# Shaping a nanobody against Alba

A tryptophan on a helix offers its broad aromatic ring at the site we are about to explore. It belongs to our target, the DNA/RNA-binding protein Alba from a Candidatus Bathyarchaeota archaeon.

The target sequence: MGSQLDTIKVGKKEVWAYVTACITSFNSGCKELTIRARGDAISKAVDVVNSLERSFLKKIDIKDIKISSDELEDGDKKIWKSAIEIRIAIS

The starting nanobody: QVQLVETGGGLVQPGGSLRLSCAASGFTFSDYAAGWARQVPGKGLEWVSYIDLEGESHYQDSVKGRFTISRDNAKSTVYLQMNSLKPEDTAVYYCATWGYDYSTGQVRLSWGQGTQVTVSS

Backbone model:
Amino acid sequence: MGSQLDTIKVGKKEVWAYVTACITSFNSGCKELTIRARGDAISKAVDVVNSLERSFLKKIDIKDIKISSDELEDGDKKIWKSAIEIRIAIS
Amino acid sequence: QVQLVETGGGLVQPGGSLRLSCAASGFTFSDYAAGWARQVPGKGLEWVSYIDLEGESHYQDSVKGRFTISRDNAKSTVYLQMNSLKPEDTAVYYCATWGYDYSTGQVRLSWGQGTQVTVSS
């Protein structure tokens, strides 16, 4: 049973729920994680990464940051939601 | 071996205070972030407060202004001063430490056994 725990989708939980998930994955031997978020959760995703850097300041590398805009429908009109993908690693 | 031992729990009336302590051994405590989580009856585990490696303290919204986290690296101990306690603070409180273990090259997350805090008339 392979682990697909290399991606953390940030949603409505508290920041520390996601930080804990990241730390747990690293503790189990994972070396690289992807943090994904859309819309209001983007700020929280950055908070998650910043918390990890504070905890492992010399050992967390941000390998990549991708931003995008997703087109969604809201009733009878289209809306756009910002998205972020932050790839981090233990160095 | 790594060991985290919580003390200071107990029964207290609403409005009262308790001070939790977590004594660490078996590792270089000052290299690790430390904090407290709690298990409220019938709910999942939730983080309460932590001190990061830069020495800054963080609190969940429901305890800000009432709880104060501190640490004493010389004693390998992290503390949680809980004031103005409310019935909803009733939980088992767990100490945790996490960080990079340079001797093994691995991230470590360690938990204590927990201490019961009950706030009731």

Every structure here is computed, and every outcome is a model's rating of the interface, not a measurement.

That tryptophan is Alba's Trp16, and the binder meets it with Trp47, Tyr50 and Trp98. Acidic residues in the binder's CDR2 loop pair with target Arg54, while its CDR3 loop covers target Ile23, Phe26, Asn27 and Phe56. Each round alters the current lead, the best design so far.

## Round 1: H58Y

We begin in CDR2, where the binder's His58 only grazes target Arg54. With tyrosine there, computed binding stays about level, so we keep histidine. The new ring rests against target Trp16 and hydrogen-bonds to Arg54, which shows that added contacts need not improve a design.

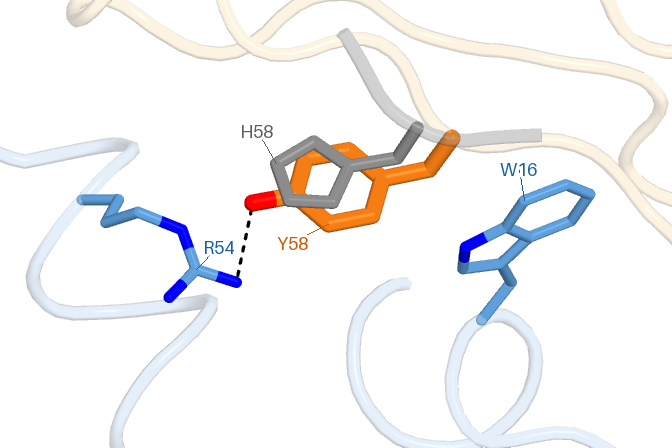
H58Y beside target Trp16 and Arg54, with the old side chain gray, the new one orange and target residues blue. Dashes in these pictures mark polar contacts in a single prediction; the description keeps to bonds found in a majority of the models.

## Round 2: G99S

Gly99, in the binder's CDR3, lightly brushes target Phe56. Serine brings a large predicted loss, and the model no longer places the binder reliably. Perhaps there is no room for a side chain, or the loop needs a backbone shape that glycine adopts most easily.

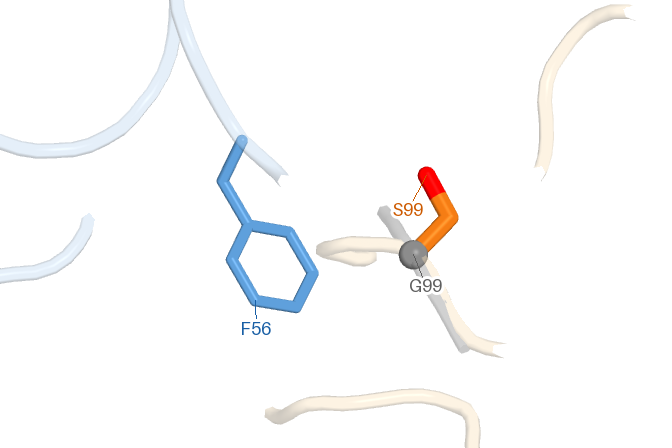
G99S near target Phe56, with the variant laid onto the earlier pose.

## Round 3: L109H

The binder's Leu109, also in CDR3, lies against target Ile23 and Asn27, and its backbone hydrogen-bonds to Asn27. Histidine is far inferior by the score. We have no dependable structure to inspect, but a polar ring is plausibly a poor partner for the hydrocarbon of Ile23.

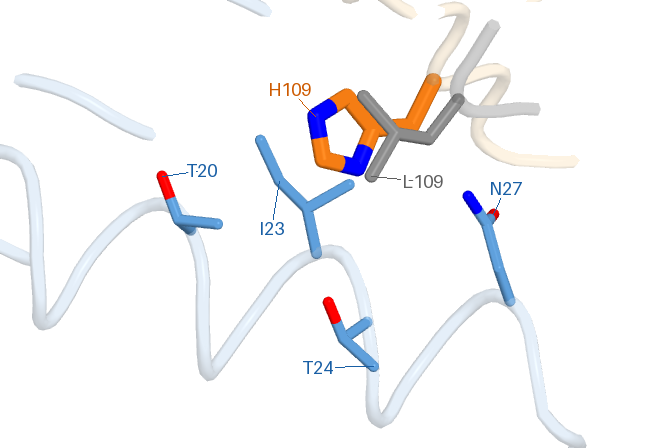
L109H with target Thr20, Ile23, Thr24 and Asn27.

## Round 4: G99E

Back at binder Gly99, on the edge of target Phe56, the substitution is glutamate. Computed binding goes down sharply, and the pose is uncertain. Since small, neutral serine also fails, the likelier problem is losing glycine rather than adding charge.

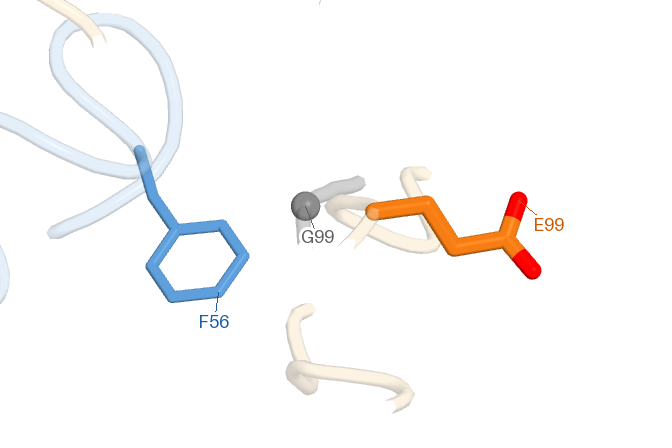
G99E near target Phe56, superimposed on the earlier pose.

## Round 5: D52N

In CDR2, the binder's Asp52 leans on target Arg54 and forms a salt bridge with it. Asparagine keeps the shape and removes the charge. Computed binding goes up, and D52N enters the current lead.

Asn52 only skims target Arg54 and Leu57. Over in CDR3, Tyr102 gains a hydrogen bond to target Lys59, while Tyr100 loses contact with that lysine. With binder Glu54 and Glu56 nearby, CDR2 may have had more negative charge than it needs.

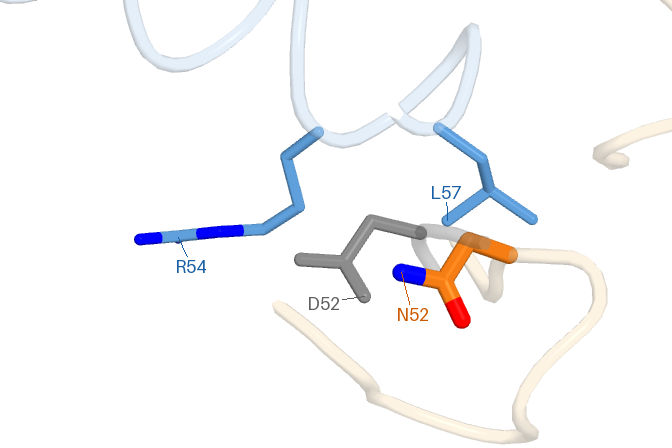
D52N with target Arg54 and Leu57.

## Round 6: H58Y

In the new lead, binder His58 sits against target Arg54. Tyrosine gives neither a clear predicted gain nor a loss, and the lead stands. Tyr58 keeps the Arg54 contact, while binder Tyr102 loses its hydrogen bond to target Lys59.

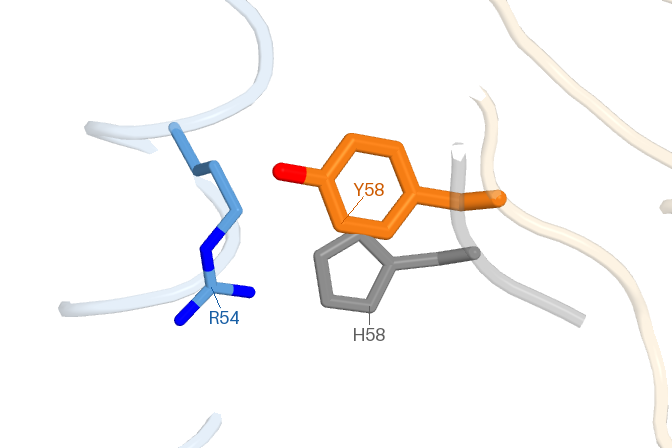
H58Y beside target Arg54.

## Round 7: L109F

Binder Leu109 now touches target Thr24 as well as Ile23 and Asn27. Phenylalanine sends computed binding steeply down, leaving no trustworthy pose. Being hydrophobic is apparently not enough: a wide, flat ring may fit this helix less well than branched leucine does.

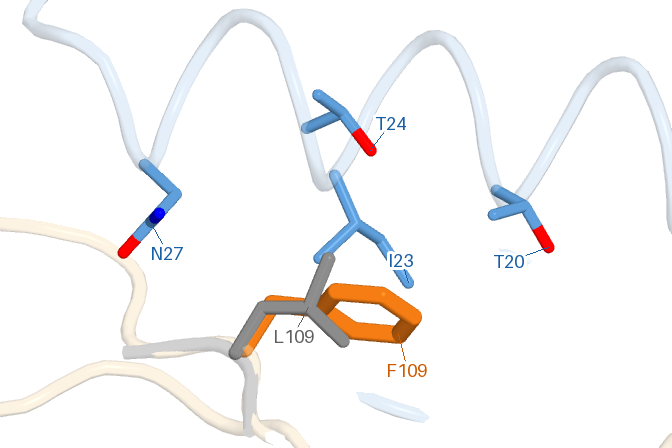
L109F laid onto the earlier pose, with target Thr20, Ile23, Thr24 and Asn27.

## Round 8: V107N

Val107, in the binder's CDR3, nestles among target Phe26, Phe56 and Ile90. Asparagine produces a large predicted loss, and the complex becomes uncertain. An amide in this oily patch would probably give up water without finding good replacement hydrogen bonds.

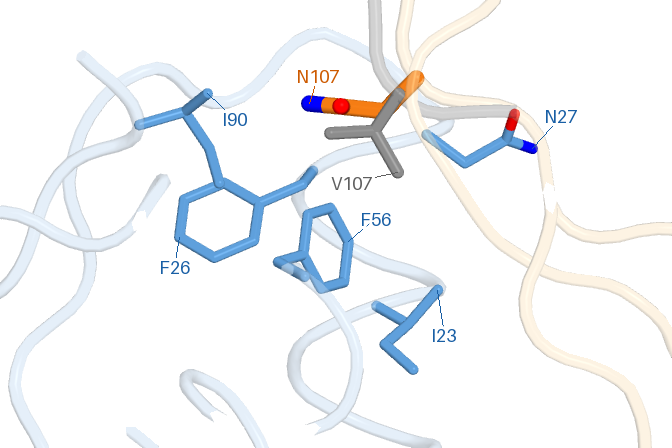
V107N on the earlier pose, among target Ile23, Phe26, Asn27, Phe56 and Ile90.

## Round 9: R108G

Next door, binder Arg108 makes only a glancing contact with target Asn27. The glycine variant is far inferior by the score and has no reliable placement. That faint contact does not explain the result; glycine may loosen the backbone that positions binder Val107 and Leu109.

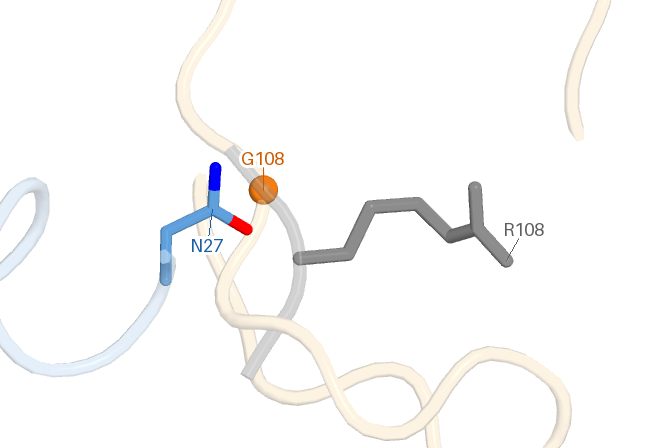
R108G beside target Asn27.

## Round 10: L109G

Here glycine replaces binder Leu109, which covers target Ile23, Thr24 and Asn27. Computed binding goes far down, and the model cannot settle on a pose. Glycine could in principle keep the backbone hydrogen bond, so this result, alongside histidine and phenylalanine, suggests that leucine's size and shape matter.

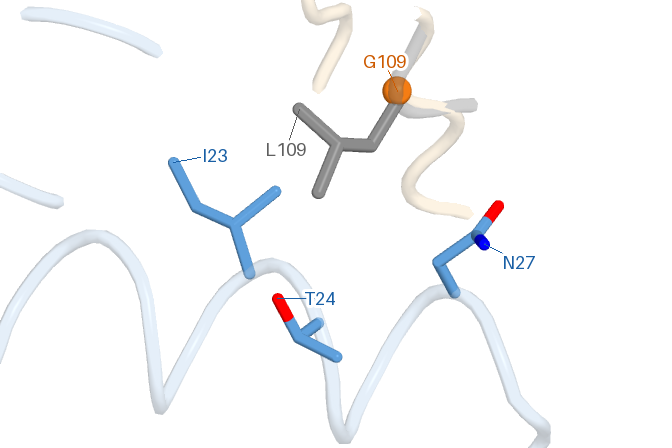
L109G overlaid on the earlier pose, with target Ile23, Thr24 and Asn27.

## Round 11: L53S+Y102D

Now two binder loops change together. Leu53 in CDR2 rests on target Leu57, and Tyr102 in CDR3 lies along target Lys59 and hydrogen-bonds to it. The pair is superior by the score, and both substitutions join D52N in the current lead.

Ser53 just brushes Leu57, and Asp102 just reaches target Lys58. Elsewhere, binder Asn52 settles against Leu57, and binder Gly105 gains a backbone hydrogen bond to target Lys31. An acid may suit this lysine-rich edge, and a smaller residue may let CDR2 resettle, but we cannot divide the credit.

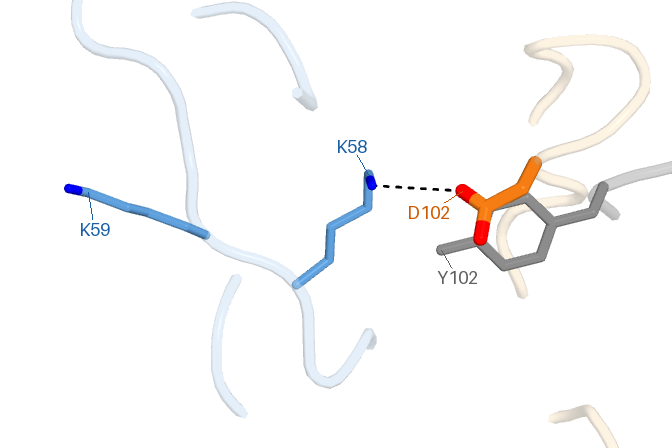
Y102D with target Lys58 and Lys59.

## Round 12: N52L

Binder Asn52, now against target Leu57, becomes leucine. The predicted loss is large. Leu52 contacts target Arg54 instead, and binder Glu56 gains a salt bridge to that arginine. Meanwhile the binder's Tyr50, Glu54 and His58 lose their contacts with target Ser55, Leu57 and Arg54, respectively. The bulkier, nonpolar side chain seems to disturb the fit across CDR2.

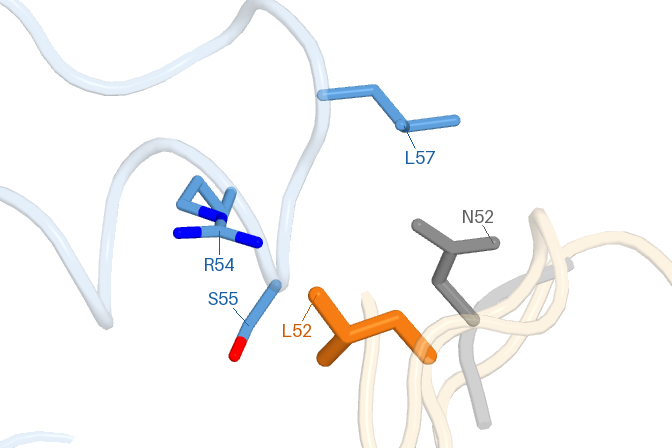
N52L with target Arg54, Ser55 and Leu57.

## Round 13: V107H

In the current lead, binder Val107 touches target Phe26, Asn27 and Phe56. With histidine, computed binding goes down heavily, and no credible pose emerges. As with asparagine, polarity probably suits the phenylalanines poorly, and the ring adds bulk too.

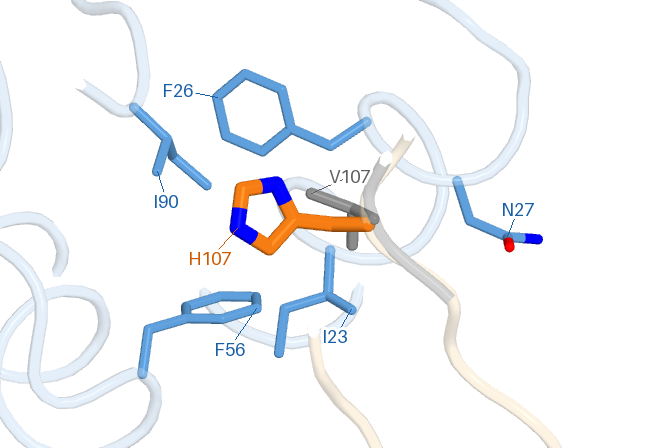
V107H placed on the earlier pose, near target Ile23, Phe26, Asn27, Phe56 and Ile90.

## Round 14: S53I+V107L

Binder Ser53 grazes target Leu57, while Val107 sits against target Phe26, Asn27 and Phe56. Giving both larger hydrophobic side chains is far inferior by the score, and the binder's position is unresolved. Leucine may overfill valine's place, but the isoleucine could equally be responsible.

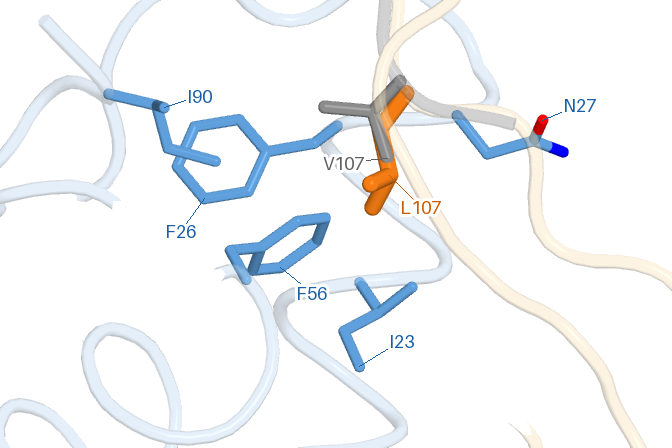
V107L on the earlier pose, with target Ile23, Phe26, Asn27, Phe56 and Ile90.

## Round 15: A33G+H58Y

Ala33, in the binder's CDR1, lightly touches target Ser55, and binder His58 leans on target Arg54. Together the substitutions give a large predicted loss, with no dependable complex. Glycine might remove a useful methyl group or loosen CDR1, though this round alone cannot separate the two changes.

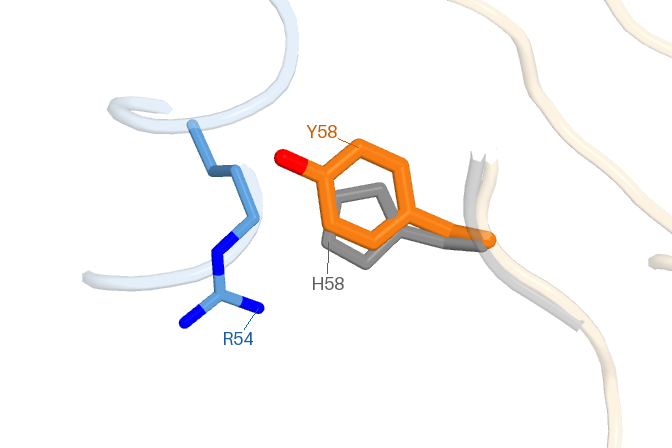
H58Y beside target Arg54, with the variant superimposed on the earlier pose.

## Round 16: G105A+V107I

Binder Gly105 hydrogen-bonds through its backbone to target Lys31, and Val107 contacts target Phe26, Asn27 and Phe56. Each grows by one carbon. Computed binding goes down, so the lead is unchanged.

Ala105 keeps the backbone bond. Ile107 keeps both phenylalanines and reaches target Ile90, but loses Asn27. Extra bulk at either position may nudge the loop away from its preferred fit.

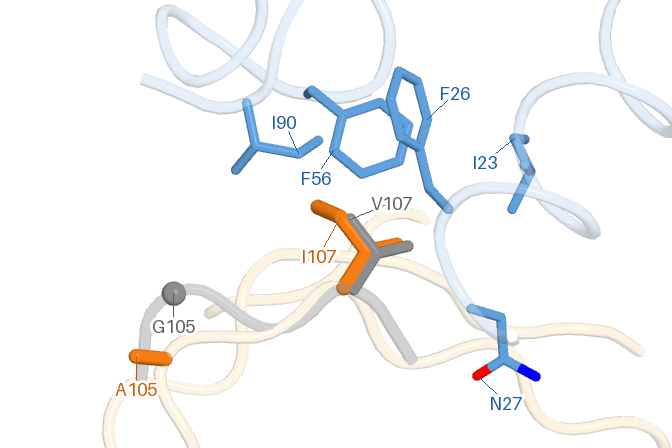
G105A+V107I with target Ile23, Phe26, Asn27, Phe56 and Ile90.

## Round 17: H58Y

Binder His58, still against target Arg54, becomes tyrosine with no accompanying change. We get a predicted gain, and the substitution is kept. Tyr58 holds the Arg54 contact, binder Tyr50 now joins it there, and binder Tyr100 reaches target Ser91, while Asn52 comes away from target Leu57.

Aromatic rings pair well with arginine's flat charged group. Yet this substitution makes little difference in rounds 1 and 6, so its benefit seems to depend on L53S+Y102D. It also points to A33G, alone or in combination, as the trouble in round 15.

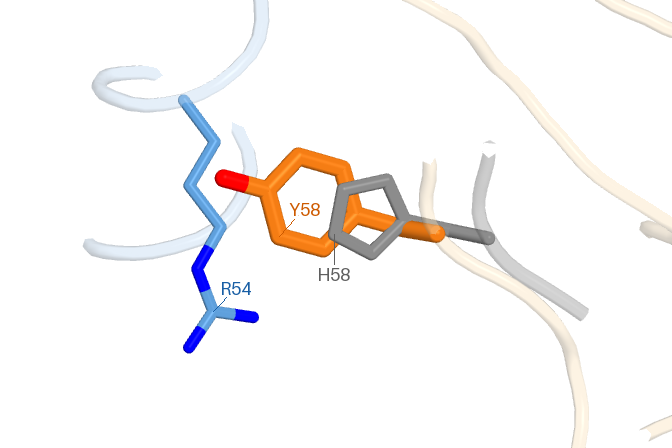
H58Y next to target Arg54.

## What Alba wants from a binder

The best design overall carries D52N+L53S+H58Y+Y102D. It is far superior to the start by the score, and its interface is predicted with confidence.

Its sequence: QVQLVETGGGLVQPGGSLRLSCAASGFTFSDYAAGWARQVPGKGLEWVSYINSEGESYYQDSVKGRFTISRDNAKSTVYLQMNSLKPEDTAVYYCATWGYDDSTGQVRLSWGQGTQVTVSS

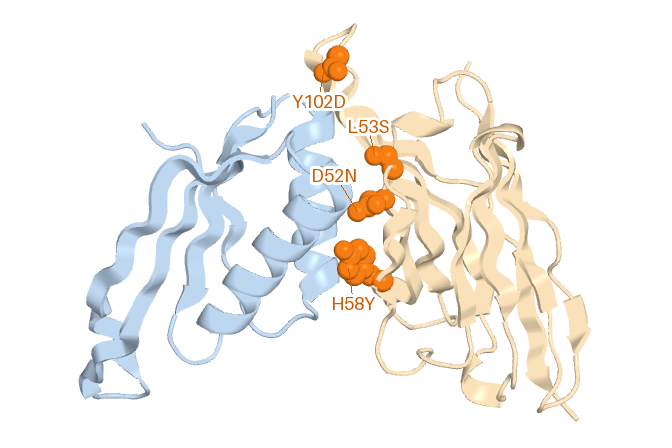
The whole final complex, with the target pale blue, the binder pale orange and the side chains of D52N+L53S+H58Y+Y102D as orange spheres.

The predictions favor an aromatic core, with binder Trp47, Tyr50 and Trp98 around target Trp16 and Trp98 hydrogen-bonding to target Ser55, although no round tests these positions. Beside it they favor closely fitted aliphatic side chains: binder Val107 against target Phe26, Phe56 and Ile90, and binder Leu109 against target Ile23. Both hold target Asn27 through backbone hydrogen bonds.

Around that core, the predictions favor polar residues. Binder Asn52 hydrogen-bonds to the backbone of target Arg54, and Tyr58 lies against the same arginine. Binder Ser53 and Asp102 are favored as a pair, with Asp102 forming a salt bridge to target Lys59 in the final model.

The predictions argue against polar residues at binder position 107, rings or glycine at 109, leucine at 52, and glycine at 108 and probably at 33. Extra bulk at 107 is suspect, though tested only alongside other changes. They also favor leaving binder Gly99 alone, a reminder that a residue with little direct contact can still matter greatly to computed binding.